# A nanobody against a periplasmic heavy metal sensor

The starting design is a nanobody that lies against a helical surface of its target, a periplasmic heavy metal sensor from Bacteroidota, mainly through its CDR1 and CDR3 loops.

Target sequence: MRYFITLTFFCWGLLQTTLAQPPLGDRIPEKMNLFIQKRMRMTEKEREAFGPVFAKYQKEFQQTLRKNREDRLLSRQQIIELQIRYRKEFAPIVGEGRVLQIYDLQEDFIHILRDIQEERMRKRKGPGRMGPPPPPRDF

Starting nanobody: QVQLQESGGGLVQAGGSLRLSCKASGITLRLFYTTWYRQAPGKERELVALITPRGITKTVDSVKGRFTISRDNVQNTVYLEMNNLKPEDTAVYYCNARDDIFDLDYWGQGTQVTVSS

Residues are numbered sequentially along each chain, not by an antibody convention. The binder's Leu31, Ile101, Phe102 and Leu104 cover a hydrophobic patch that includes target Phe35, Phe109, Ile112 and Ile116. Nearby, binder Arg30, Asp99 and Asp100 form salt bridges with target Asp108, Arg39 and Lys38, respectively.

All structures and binding changes here are computational predictions, not laboratory observations. Each trial mutates the best nanobody so far, called the reference, and its mutations carry forward only if it improves on that reference.

## The CDR3 loop

Trial 1 changes aspartate 99 to glutamine, isoleucine 101 to tyrosine and phenylalanine 102 to tryptophan. Asp99 pairs with target Arg39, Ile101 touches target Lys31, Leu34 and Phe35, and Phe102 sits among target Phe35, Phe109, Ile112, Leu113 and Ile116. Predicted affinity decreases sharply. No reliable binding arrangement emerges, perhaps because of the lost charge, the added bulk or both.

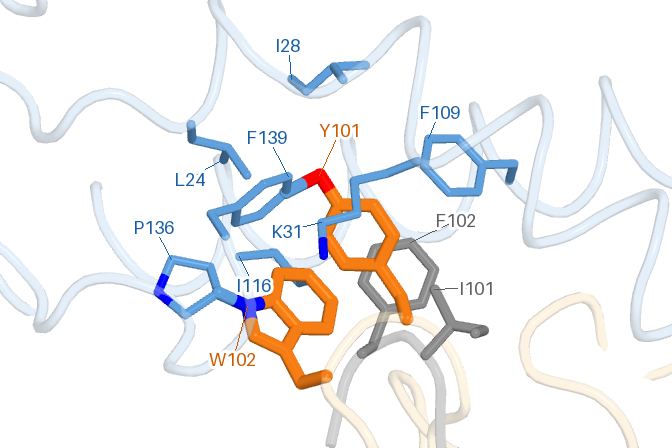
Isoleucine 101 to tyrosine and phenylalanine 102 to tryptophan, with old side chains gray, new ones orange and target residues, including Lys31, Phe109 and Ile116, blue. Dashes in these pictures mark polar contacts in a single prediction; some don't hold up in repeat predictions, and the text doesn't count them.

Trial 2 combines arginine 54 to glutamate, isoleucine 101 to leucine and leucine 104 to glutamine. Arg54 grazes target Arg39 and Gln101, Ile101 lies along the helix bearing target Phe35, and Leu104 rests on target Ile116. The variant is a much poorer predicted binder. Leu101 meets target Phe35 and Phe109, and Gln104 stays on Ile116, but the nanobody moves and its Asp99 salt bridge breaks. That loss may outweigh new contacts with target Asp115 and Glu119.

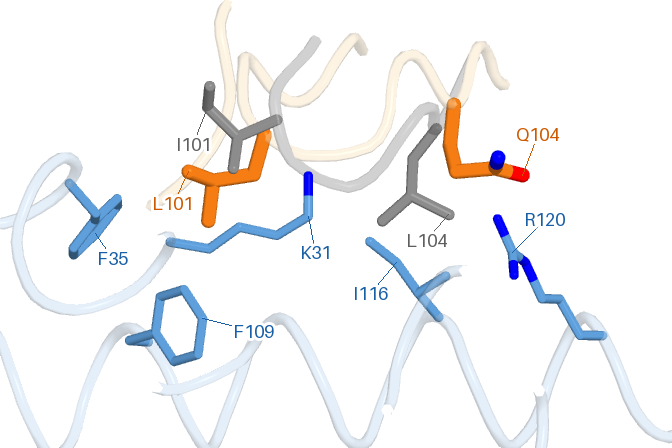
Isoleucine 101 to leucine and leucine 104 to glutamine near target Phe35, Phe109 and Ile116, with the old binder overlaid on the new pose.

Trial 3 mutates isoleucine 101 to glycine, removing the side chain that meets target Lys31, Leu34 and Phe35. The predicted effect is negative. Gly101 makes no lasting contact, the binder shifts, and its Asp100 and Pro53 part from target Lys38 and Arg39, respectively. Isoleucine probably both covers nonpolar surface and steadies the loop.

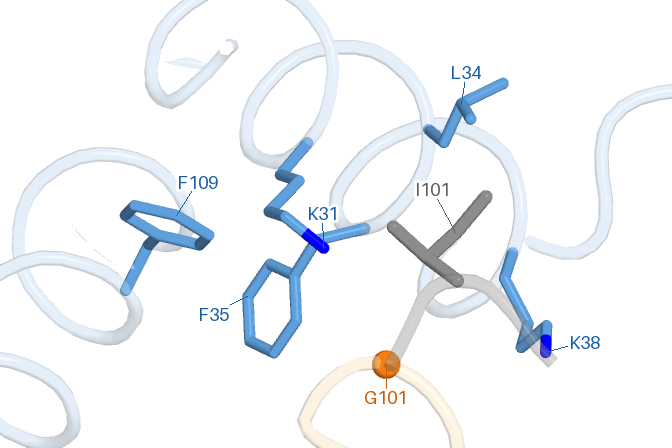
Isoleucine 101 to glycine, with target Lys31, Leu34, Phe35 and Lys38.

## CDR1 and the charged contacts

Trial 4 changes arginine 30 to aspartate. Arg30 pairs with target Asp108 but also lies near the like charge of target Arg2. The mutation is predicted to be severely damaging, and the nanobody can no longer be placed with confidence. Setting one carboxylate against another likely costs more than relieving the repulsion from Arg2 gains.

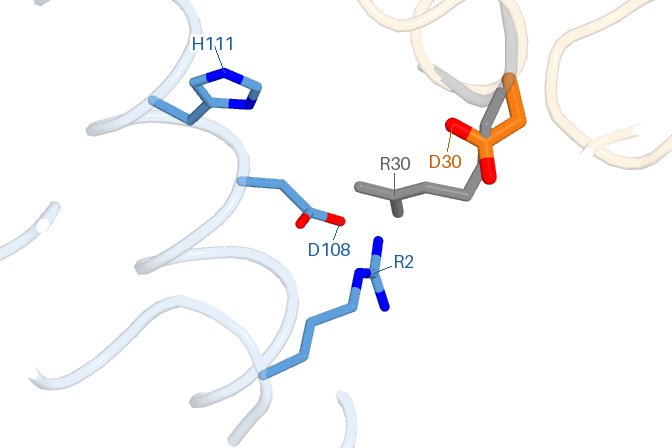
Arginine 30 to aspartate, with target Arg2, Asp108 and His111.

Trial 5 introduces arginine 30 to phenylalanine, leucine 31 to arginine and aspartate 99 to phenylalanine. Arg30 and Asp99 supply salt bridges, while Leu31 touches target Asp108, His111 and Ile112 and has a backbone hydrogen bond with target Arg39. Predicted affinity decreases greatly, with no dependable complex. Removing ion pairs and pushing a charge toward nonpolar surface could each contribute.

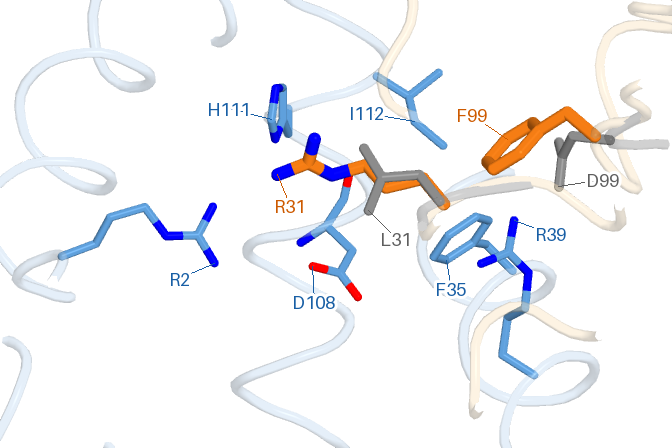
Leucine 31 to arginine and aspartate 99 to phenylalanine, overlaid on the earlier pose near target Arg39, Asp108 and Ile112.

Trial 6 changes leucine 31 to threonine, proline 53 to leucine and phenylalanine 102 to tyrosine. Pro53 leans on target Arg39, and Leu31 and Phe102 share target Ile112. The predicted effect is strongly negative. The binding geometry is uncertain, though the new hydroxyl groups may be poorly suited to largely hydrophobic surroundings.

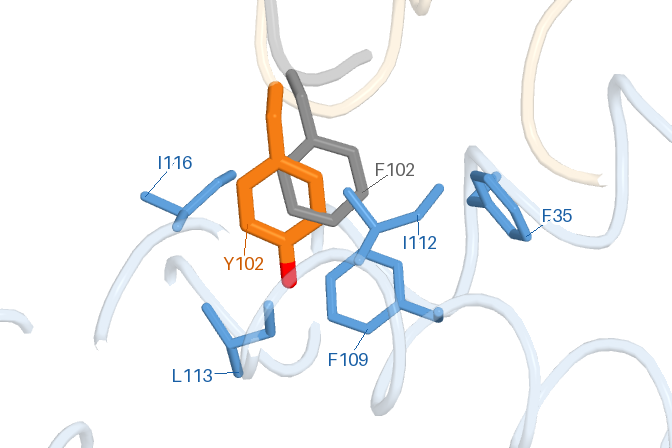
Phenylalanine 102 to tyrosine, overlaid on the earlier pose among target Phe35, Phe109, Ile112 and Leu113.

Trial 7 mutates threonine 28 to asparagine, at a contact with target His111. The change is predicted to be tolerated, with no clear gain, so the reference keeps threonine. Asn28 only brushes target His111 and Asp115, suggesting that either small polar side chain can serve here.

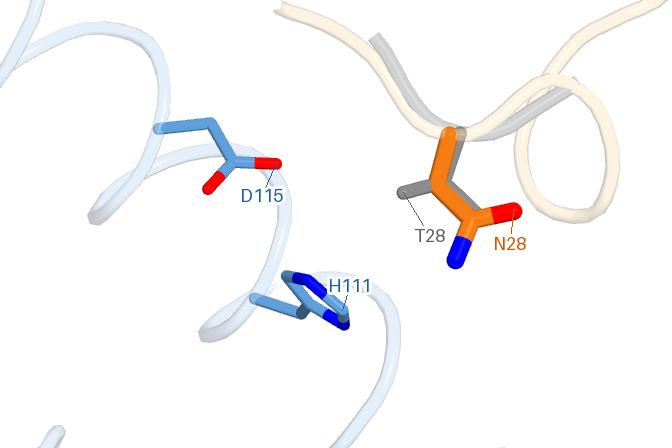
Threonine 28 to asparagine beside target His111 and Asp115.

Trial 8 changes aspartate 99 to methionine, altering only the salt-bridge partner of target Arg39. The result is a far poorer predicted binder with no well-defined placement. Methionine cannot pair with arginine's charge, and losing this pairing may also help explain trials 1 and 5.

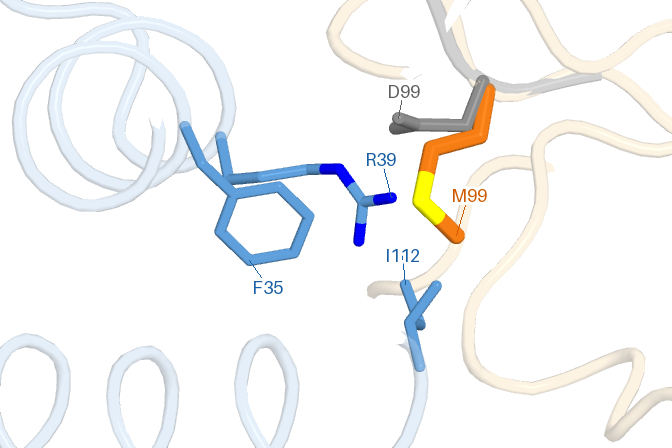
Aspartate 99 to methionine, overlaid on the earlier pose near target Phe35, Arg39 and Ile112.

## The hydrophobic patch

Trial 9 combines proline 53 to glutamine, phenylalanine 102 to isoleucine and leucine 104 to tyrosine. The original residues touch, in order, target Arg39, the patch around Phe109, and Ile116. Predicted affinity decreases steeply. The model offers no trustworthy contacts, so the loss cannot be assigned to any one mutation.

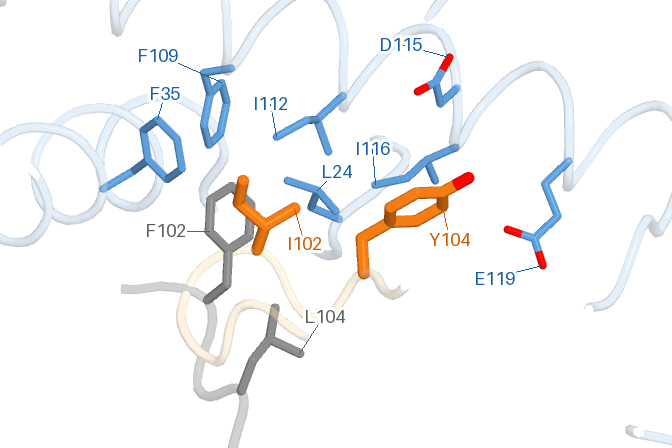
Phenylalanine 102 to isoleucine and leucine 104 to tyrosine, with target Phe35, Phe109, Ile112 and Ile116.

Trial 10 makes glycine 26 to histidine, aspartate 99 to tyrosine and phenylalanine 102 to isoleucine mutations. Gly26 skims target Asp115, Asp99 pairs with target Arg39, and Phe102 occupies the patch. The combination is predicted to be highly damaging and leaves the binding mode unresolved. Given trial 8, losing Asp99 could be explanation enough.

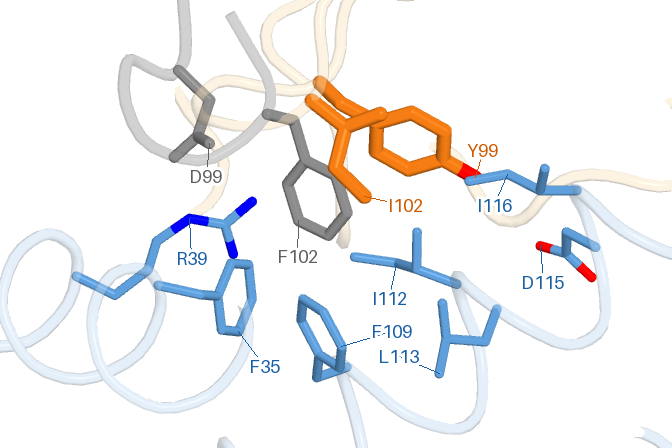
Phenylalanine 102 to isoleucine and aspartate 99 to tyrosine, with target Phe35, Arg39, Phe109 and Ile112.

Trial 11 changes leucine 104 to phenylalanine, at the contact with target Ile116. The predicted effect is large and negative, and no convincing arrangement is found. Both side chains are hydrophobic, so the ring's size or shape is the likely difficulty.

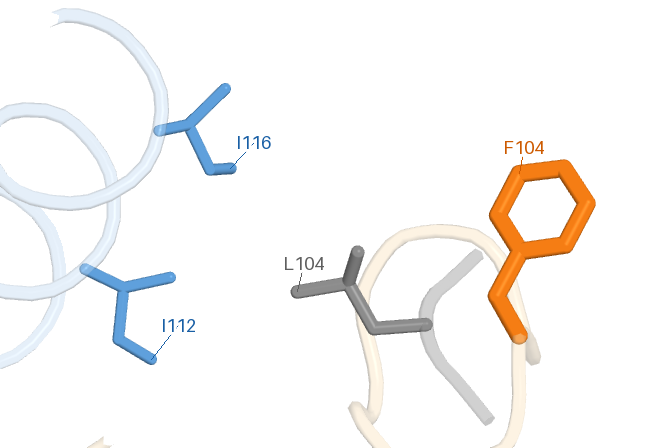
Leucine 104 to phenylalanine, overlaid on the earlier pose beside target Ile112 and Ile116.

Trial 12 mutates phenylalanine 102 to methionine, replacing the ring that meets target Phe35, Phe109, Ile112, Leu113 and Ile116. The variant is a better predicted binder and becomes the reference. Met102 keeps these contacts except Ile116, and the nanobody resettles with its Phe32 against target Ile112. A flexible, unbranched chain may follow the patch more readily than a ring, letting CDR1 draw closer.

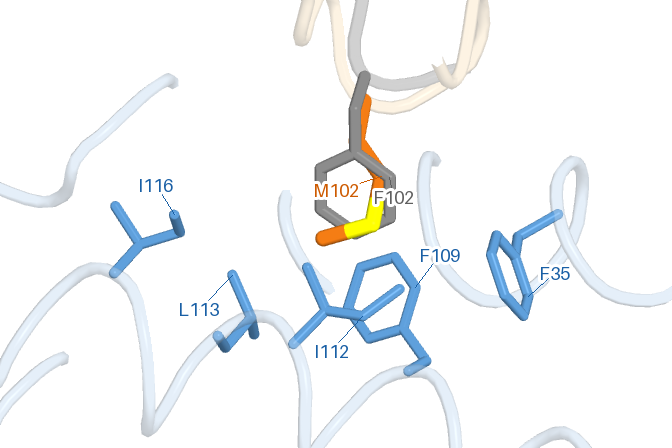
Phenylalanine 102 to methionine among target Phe35, Phe109, Ile112, Leu113 and Ile116.

## The loop flanks and the central contacts

Trial 13 adds glycine 26 to proline, isoleucine 56 to valine and aspartate 105 to asparagine. Gly26 lightly touches target Asp115 and Glu119, while the other two have no persistent target partner. Predicted affinity increases, and all three mutations join Met102 in the reference. The binder shifts and Pro26 rests against target Glu119, while Val56 and Asn105 remain uninvolved in steady contacts. Proline may help by adding contact and stiffening CDR1, but its contribution is not isolated.

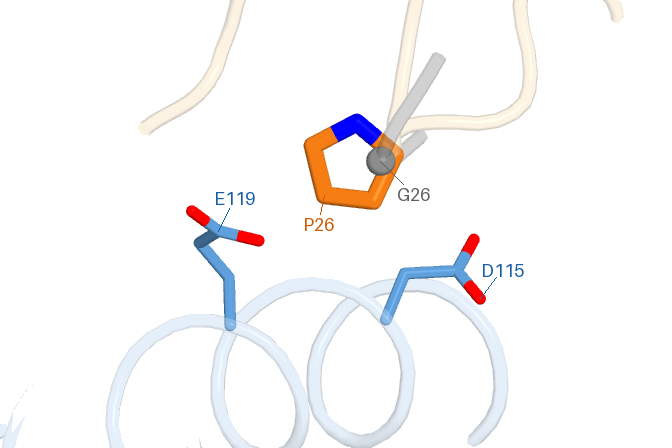
Glycine 26 to proline beside target Asp115 and Glu119.

Trial 14 changes tyrosine 106 to glycine, where the ring has only marginal contact with target Ile116. This is predicted to be very damaging. Gly106 finds no regular partner, and the repositioned binder loses the backbone hydrogen bond between its Gln1 and target Glu119, although its Trp107 reaches target Pro132. So slight an original contact hardly explains the loss; tyrosine may instead support the shape of CDR3.

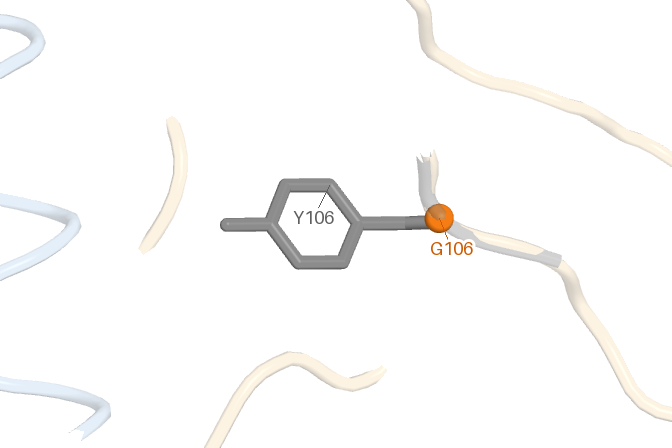
Tyrosine 106 to glycine, with the old binder overlaid on the new pose and no target residue near enough to draw.

Trial 15 mutates methionine 102 to valine, amid target Phe35, Phe109, Ile112 and Leu113. A large decrease in predicted affinity follows. Val102 retains only Phe109 from that group and picks up target Leu24. The short, branched side chain probably cannot span the patch.

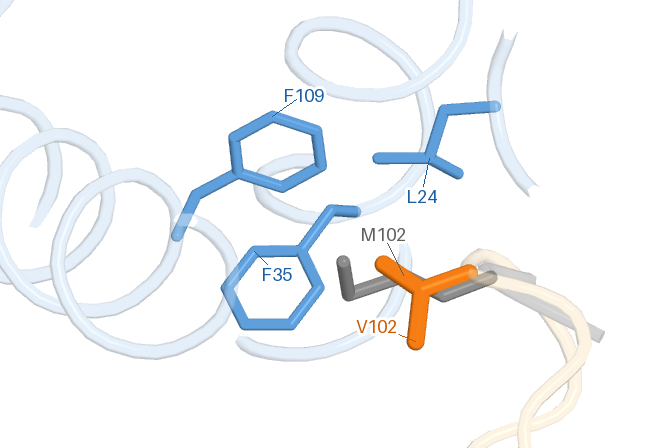
Methionine 102 to valine near target Leu24, Phe35 and Phe109, with the old binder overlaid on the new pose.

Trial 16 changes isoleucine 27 to histidine. Ile27 makes only glancing contact with target Asp115 and Ile116. The variant is a much poorer predicted binder, with no secure position on the target. The contacts do not account for this, though isoleucine may help hold CDR1 in shape.

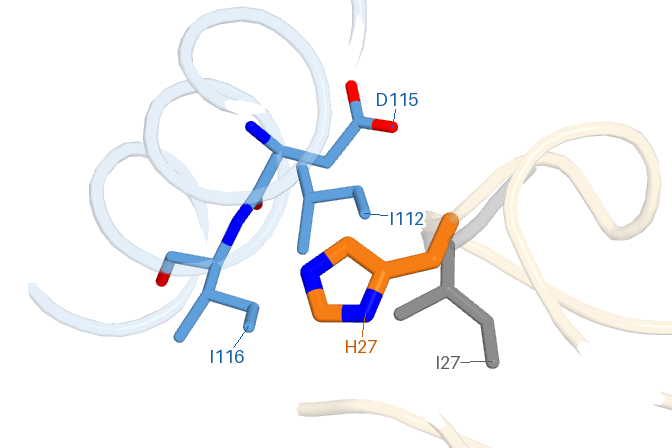
Isoleucine 27 to histidine, overlaid on the earlier pose near target Ile112, Asp115 and Ile116.

Trial 17 combines phenylalanine 32 to asparagine, tyrosine 33 to histidine and leucine 104 to serine. The original side chains lie against target Ile112, Arg39 and Ile116, respectively. The predicted effect is heavily negative, and the complex cannot be modelled reliably. Smaller, more polar residues plausibly give up packing in both loops at once.

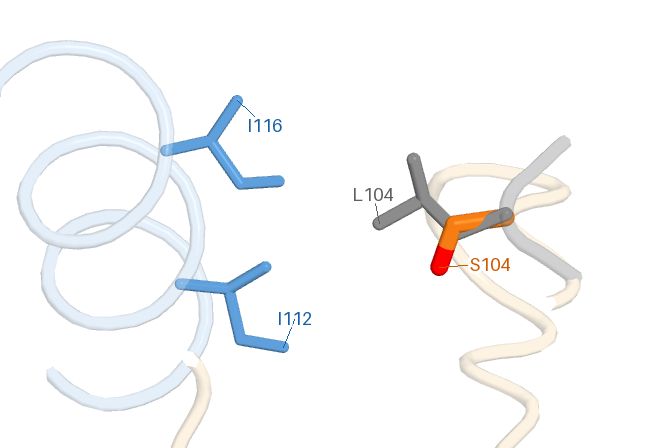
Leucine 104 to serine, overlaid on the earlier pose beside target Ile112 and Ile116.

## The whole interface

The best design is that of trial 13, a far better predicted binder than the start, with a confidently modelled interface. It carries glycine 26 to proline, isoleucine 56 to valine, phenylalanine 102 to methionine and aspartate 105 to asparagine.

Final nanobody: QVQLQESGGGLVQAGGSLRLSCKASPITLRLFYTTWYRQAPGKERELVALITPRGVTKTVDSVKGRFTISRDNVQNTVYLEMNNLKPEDTAVYYCNARDDIMDLNYWGQGTQVTVSS

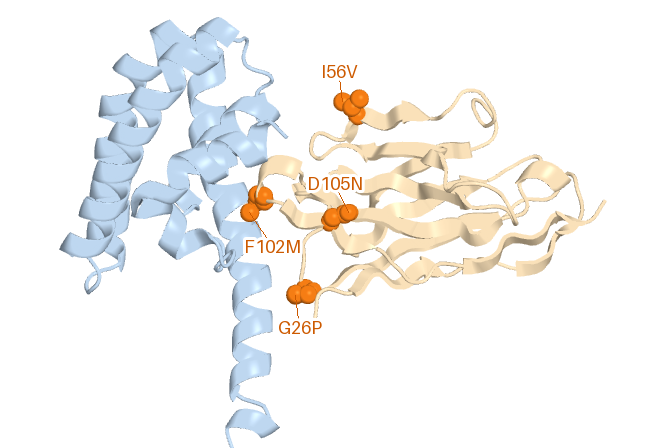
The final complex, with the target pale blue, the binder pale orange and side chains that differ from the start as orange spheres.

The predictions favor a binder that fits the hydrophobic patch closely. Flexible Met102 spans target Phe35, Phe109, Ile112 and Leu113, with Ile101 along the Phe35 helix, Leu31 and Phe32 on target Ile112, and Leu104 on target Ile116. They also favor complementary charges: Arg30 opposite target Asp108, and Asp99 opposite target Arg39, which binder Tyr33 and Pro53 also touch. The initial Asp100 salt bridge is absent from the final complex and appears less important.

At the margin, position 28 accepts a small polar residue, with Thr28 hydrogen bonding to target His111 and Asp115 in the final model. Pro26 is favored as part of a set with Val56 and Asn105. The predictions argue against reversing the charge at 30, removing it at 99, shortening 101 to glycine or 102 to valine, and placing an aromatic ring at 104. They also favor keeping Ile27 and Tyr106, however little these touch the target.